Engineer: The target is a transcription factor zinc-finger domain-containing protein from Eikenella.

Target sequence: MNQAFKIRCPLPHCTGWVTQLDPEDGSLFMCDDCGQVWETKAELDAEIAAIIERFPYRAAVYRQTAEGFAAVPEAEEPADYETQVNQEPWA

Starting minibinder: SRALFRALKARLERTYRRFAARVRSPRFRRTLRRIFQHAMADLLKLRREASDSTSDAELRRRFMRILMDFIMRYMIARRAHERYERRMRQ

Here is the predicted structure of the unmutated complex.
Amino acid sequence: MNQAFKIRCPLPHCTGWVTQLDPEDGSLFMCDDCGQVWETKAELDAEIAAIIERFPYRAAVYRQTAEGFAAVPEAEEPADYETQVNQEPWA
Amino acid sequence: SRALFRALKARLERTYRRFAARVRSPRFRRTLRRIFQHAMADLLKLRREASDSTSDAELRRRFMRILMDFIMRYMIARRAHERYERRMRQ
Repeated sequence: MNQAFKIRCPLPHCTGWVTQLDPEDGSLFMCDDCGQVWETKAELDAEIAAIIERFPYRAAVYRQTAEGFAAVPEAEEPADYETQVNQEPWA
Repeated sequence: SRALFRALKARLERTYRRFAARVRSPRFRRTLRRIFQHAMADLLKLRREASDSTSDAELRRRFMRILMDFIMRYMIARRAHERYERRMRQ
């Protein structure tokens, strides 16, 4: 089993964690806070790329790999990450 | 059968998205997430338990029970939330 998928939610103002509901199919990602769903990892990665472009400091919680974005270990996140996310300007 | 399960998953997901679009309360959003996760877990269990001999009709019947339970739990939770909101305005 089961290294559970866990990555920071890429939506504005959300400090939640995205987990995977159907790991056997490699699909269905959902944030445990805002409840946003992505059907595929490619959709989730596109959102991560978009939030990094909009708010470059968000890059600090993601690592690029050959298979898309992965989480950095939680201990390596900036200590003020959630504060900065909560202070994002509304566009 | 893989195509069937993909379609059933998509239908459950679409139903969730429709309900979630109407929810503004964080407390109710958490409840909706939990009942959706439960319904999806039941569908994925059905996928694991299905055999090559399980008919599409039987799979659809079992899915409909999962979907109806999800809708019923949503409606119960919505009514409870609406009662709570009315009390908080008094």

Analyst: All structures and binding outcomes here are computed predictions, with no measurements behind them.

Engineer: The binder's Arg33 rests against target Met30, Asp32 and Gly35 and hydrogen-bonds to the Asp32 backbone. Is Arg33 to His tolerated without loss of affinity?

Analyst: No, predicted affinity falls sharply, and no reliable pose emerges. The ring may fit this patch poorly. The starting design remains the parent, the running best on which each change is made.

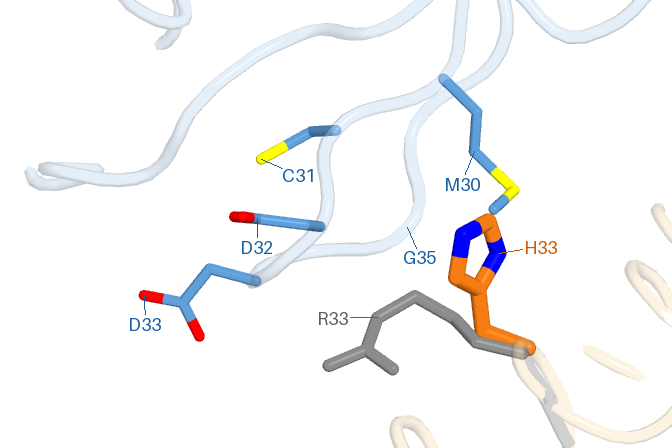
Arg33 to His on the parent's pose, with the old side chain gray, the new one orange, and target residues including Met30, Asp32 and Gly35 blue. Throughout, dashed lines are the polar contacts of just the one model drawn; only those that persist from model to model count as bonds in the text.

Engineer: Binder Lys9 forms salt bridges with target Asp22 and Asp25, hydrogen-bonds to Ser27 and touches Leu28. Would Lys9 to Gln tighten or loosen the grip?

Analyst: Loosen it greatly in the prediction, leaving the placement uncertain. Neutral glutamine cannot form those salt bridges, which probably matters.

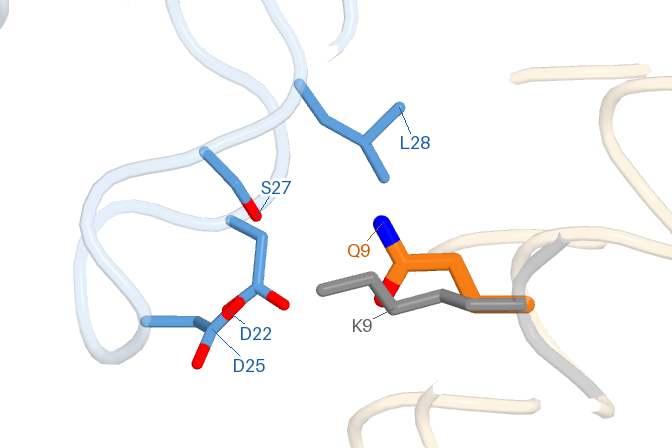
Lys9 to Gln on the parent's pose, near target Asp22, Asp25, Ser27 and Leu28.

Engineer: Binder Leu44 lies against target Asp22. Tell me what Leu44 to Tyr does to affinity.

Analyst: It lowers predicted affinity steeply, with no dependable pose. Tyrosine may be too bulky here.

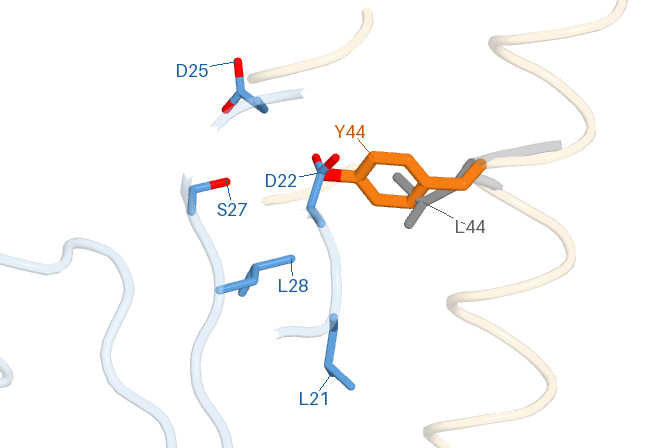
Leu44 to Tyr on the parent's pose, near target Leu21 and Asp22.

Engineer: Back at the binder arginine on target Met30, Asp32 and Gly35, is Arg33 to Lys tolerated?

Analyst: No, much of the computed affinity goes, and the docking is uncertain. Positive charge alone seems insufficient, so shape may matter more.

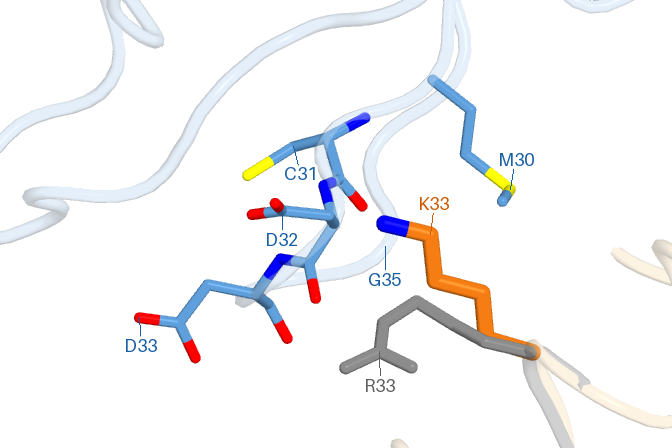
Arg33 to Lys on the parent's pose, near target Met30, Asp32 and Gly35.

Engineer: Binder Met40 touches target Leu28. Would Met40 to Gly tighten or loosen the hold?

Analyst: The predicted hold is far looser, without a convincing pose. Glycine removes the nonpolar side chain and may also destabilize the second helix.

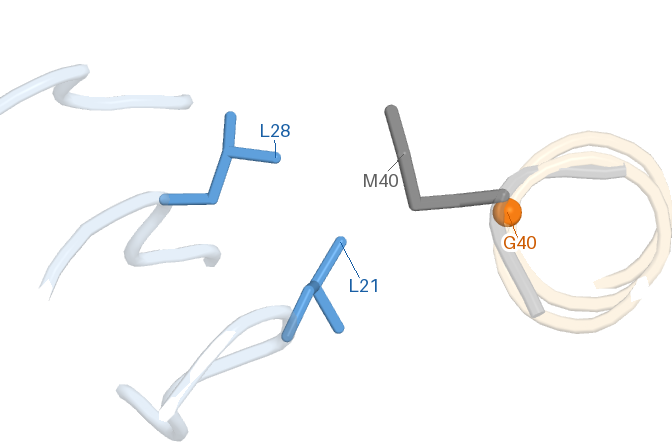
Met40 to Gly on the parent's pose, beside target Leu21 and Leu28.

Engineer: Binder Arg47 makes a salt bridge with target Asp22. What does Arg47 to Glu do to affinity?

Analyst: It lowers expected affinity severely, and the complex is poorly defined. Reversing the charge probably turns attraction to this acidic loop into repulsion.

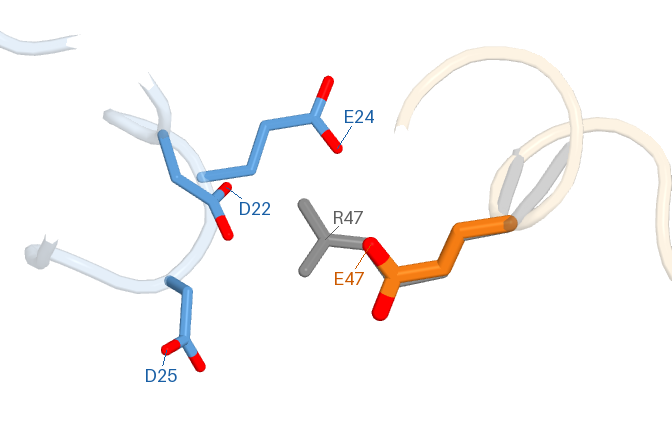
Arg47 to Glu on the parent's pose, near target Asp22, Glu24 and Asp25.

Engineer: Binder Gln37 sits against target Met30. Is Gln37 to Arg tolerated?

Analyst: No, modelled binding is much weaker, with no trustworthy placement. Although the target is acidic, a long charged group may not suit this nonpolar spot.

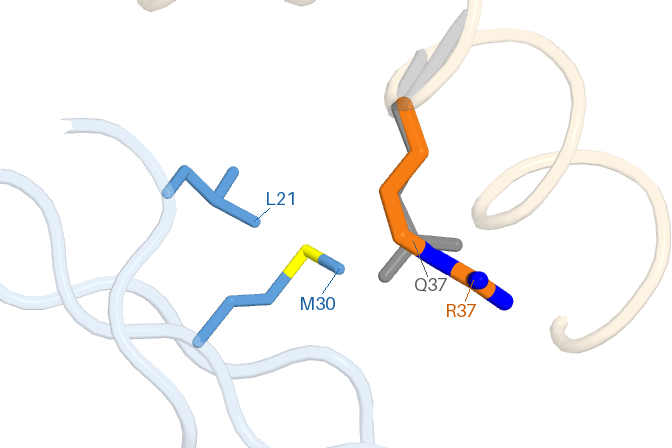
Gln37 to Arg on the parent's pose, beside target Leu21 and Met30.

Engineer: Binder Arg29 leans on target Cys34. Would Arg29 to Asn tighten or loosen the grip?

Analyst: Loosen it badly, by prediction, and the pose is unreliable. Asparagine may be too short to reach that loop.

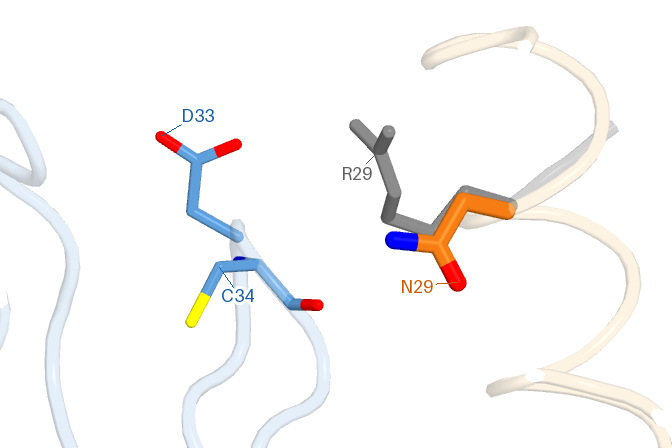
Arg29 to Asn on the parent's pose, near target Asp33 and Cys34.

Engineer: Return to the binder lysine contacting target Asp22, Asp25, Ser27 and Leu28. Tell me what Lys9 to Tyr does.

Analyst: It lowers predicted affinity drastically, leaving no clear binding mode. As with glutamine, the missing charge is the likely cause.

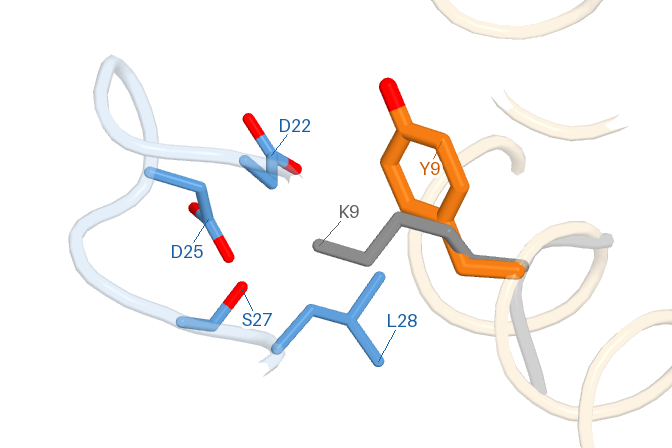
Lys9 to Tyr on the parent's pose, near target Asp22, Asp25, Ser27 and Leu28.

Engineer: At that same site, is Lys9 to Arg tolerated without loss of affinity?

Analyst: Yes, and predicted affinity even improves, making this the parent. Arg9 keeps lysine's contacts and adds a salt bridge to target Glu39, probably because its longer, broader charged end spans more of the acidic cluster. Binder Arg6 and Arg47 also gain salt bridges to target Asp25 and Glu24, respectively.

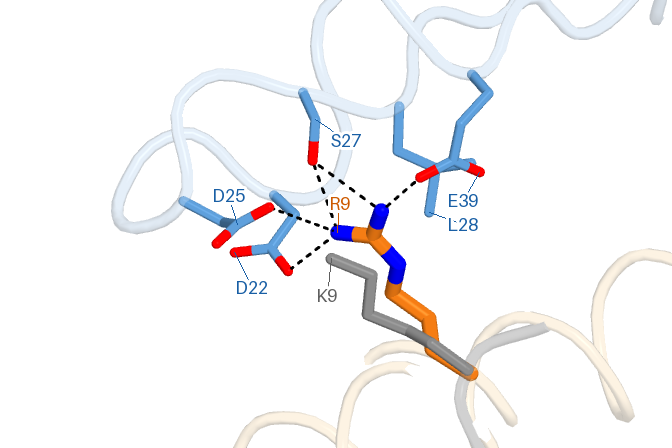
Lys9 to Arg among target Asp22, Asp25, Ser27, Leu28 and Glu39.

Engineer: Binder Arg33 now touches target Met30 and Asp32, retaining its backbone hydrogen bond. Would Arg33 to Glu tighten or loosen the grip?

Analyst: Loosen it greatly in the model, with no credible pose. Target Asp32 and Asp33 probably repel the new acid.

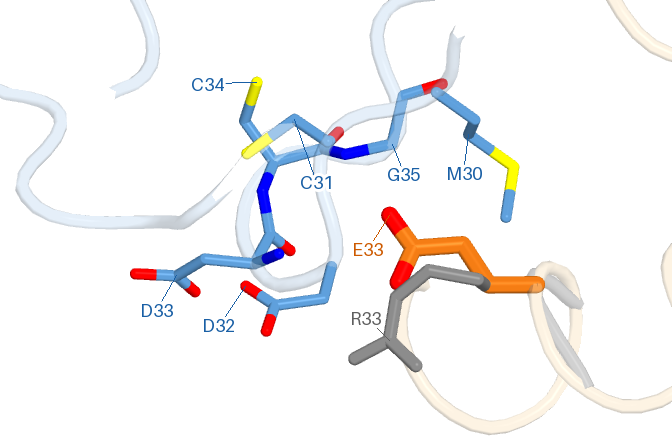
Arg33 to Glu on the parent's pose, near target Met30, Asp32 and Asp33.

Engineer: Binder Leu44 still meets target Asp22. Tell me what Leu44 to Asn does.

Analyst: It lowers computed affinity sharply and leaves the placement doubtful. Together with the tyrosine trial, this suggests a preference for a medium-sized nonpolar side chain.

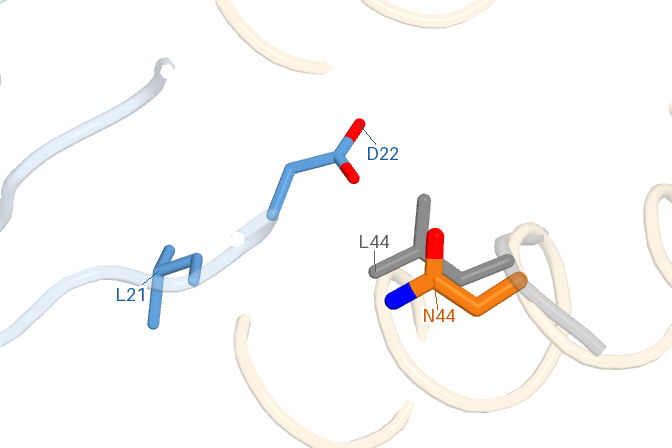
Leu44 to Asn on the parent's pose, beside target Leu21 and Asp22.

Engineer: In this parent, binder Met40 touches both target Leu21 and Leu28. Is Met40 to Val tolerated?

Analyst: Yes, predicted affinity rises, and the change is carried forward with Arg9. Valine touches the same leucines, so the contacts don't explain the gain. Perhaps it provides the packing glycine lacks, with less flexibility than methionine.

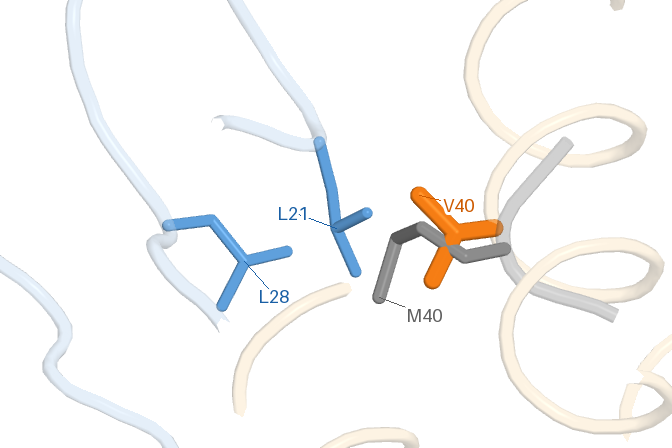
Met40 to Val beside target Leu21 and Leu28.

Engineer: Binder Arg6 pairs with target Asp25. Would Arg6 to Asn tighten or loosen the hold?

Analyst: The modelled hold is far looser. Asn6 makes no lasting target contact and the binder shifts, suggesting that the salt bridge helps position the first helix.

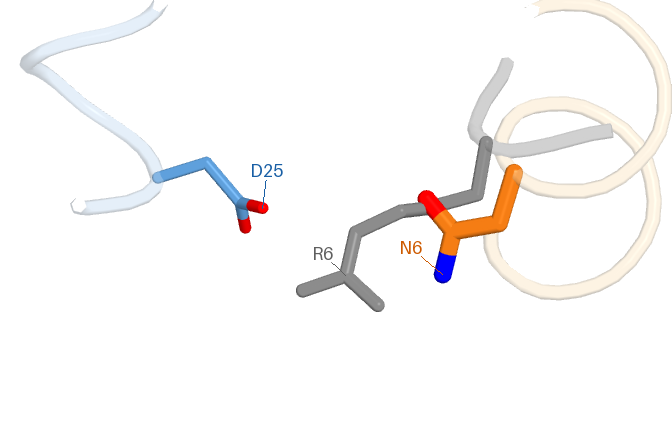
Arg6 to Asn near target Asp25.

Engineer: Binder Arg33 currently covers target Met30, Asp32, Asp33 and Gly35, hydrogen-bonding to both aspartates' backbones. What does Arg33 to Ile do to affinity?

Analyst: Raises it, by prediction, and this becomes the parent. Isoleucine covers the same residues without the hydrogen bonds. Binder Tyr16 gains contact with target Met30, while binder Gln37 loses it, and binder Glu13 and Arg17 let go of target Val37. Compact nonpolar packing may be what this patch prefers, which would also fit the histidine, lysine and glutamate results, though those had different parents.

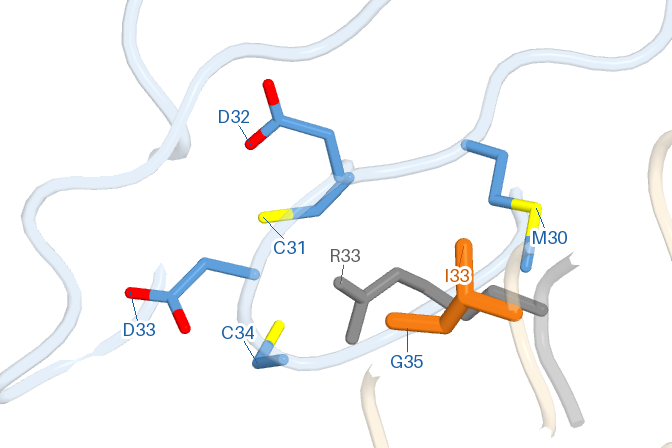
Arg33 to Ile beside target Met30, Asp32, Asp33 and Gly35.

Engineer: Binder Arg9 bridges target Asp22, Asp25 and Glu39 and contacts Ser27 and Leu28. Is Arg9 to Thr tolerated?

Analyst: No, predicted affinity drops. Threonine keeps only target Leu28. Binder Glu13 now touches target Glu39, but binder Arg6, Ile33 and Val40 lose target Asp25, Asp32 and Leu28, respectively. The missing salt bridges are the likely cost.

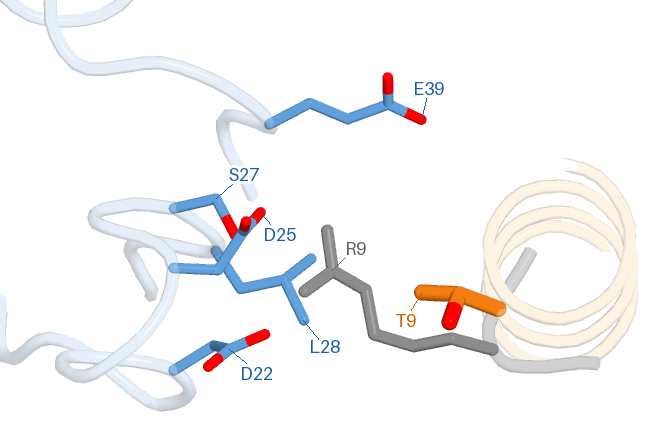
Arg9 to Thr among target Asp22, Asp25, Leu28 and Glu39.

Engineer: In that same acidic cluster, would Arg9 to Phe tighten or loosen the grip?

Analyst: It is expected to loosen it. Phenylalanine also touches only target Leu28, while binder Arg6, Glu13 and Ile33 lose target Asp25, Leu28 and Asp32, respectively. Bulk apparently cannot replace charge here.

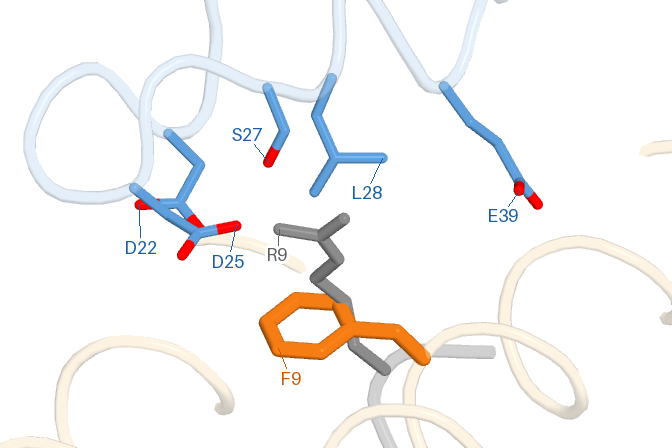
Arg9 to Phe among target Asp22, Asp25, Leu28 and Glu39.

Engineer: Binder Arg2 also forms a salt bridge with target Asp25. Tell me what Arg2 to Met does.

Analyst: It leaves predicted affinity about unchanged, so the parent stays. Met2 has no persistent target contact, but binder Arg6 and Arg9 may engage that aspartate well enough.

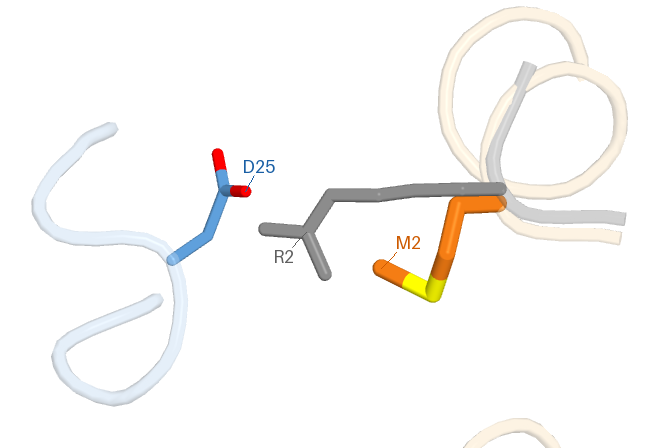
Arg2 to Met near target Asp25.

Engineer: Which design ranks highest overall?

Analyst: The one combining Lys9 to Arg, Met40 to Val and Arg33 to Ile. Its predicted binding is far better than the starting design's, and its interface is modelled with confidence.

Final sequence: SRALFRALRARLERTYRRFAARVRSPRFRRTLIRIFQHAVADLLKLRREASDSTSDAELRRRFMRILMDFIMRYMIARRAHERYERRMRQ

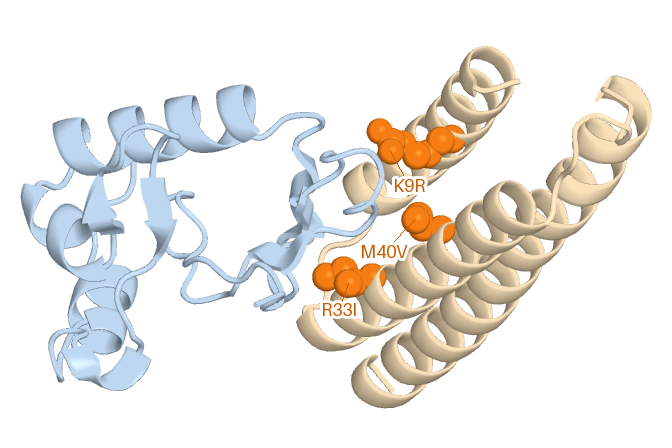
The whole final complex, with the target pale blue, the binder pale orange, and binder Arg9, Ile33 and Val40 as orange spheres.

Engineer: What does this target want from a binder?

Analyst: The predictions favor positive charge facing the target's acidic Asp22, Glu24, Asp25 and Glu39. Arginines at binder positions 6, 9 and 47 supply it, while the one at position 2 appears dispensable.

They also favor compact nonpolar side chains: binder Ile33 on the target's Met30 patch, Val40 against its Leu21 and Leu28, and Leu44 beside its Asp22. Binder Arg29 and Gln37 are worth keeping, though each was compared with only one alternative. Binder Tyr16 and Phe36 add aromatic packing around target Met30, but neither was varied.

On the binder, the predictions argue against neutral residues at 6 or 9, acids at 33 or 47, histidine or lysine at 33, glycine at 40, and bulky or polar replacements at 44. Extra positive charge also fares badly at 37, so even against this acidic target, charge seems to help most where it has an acidic partner within reach.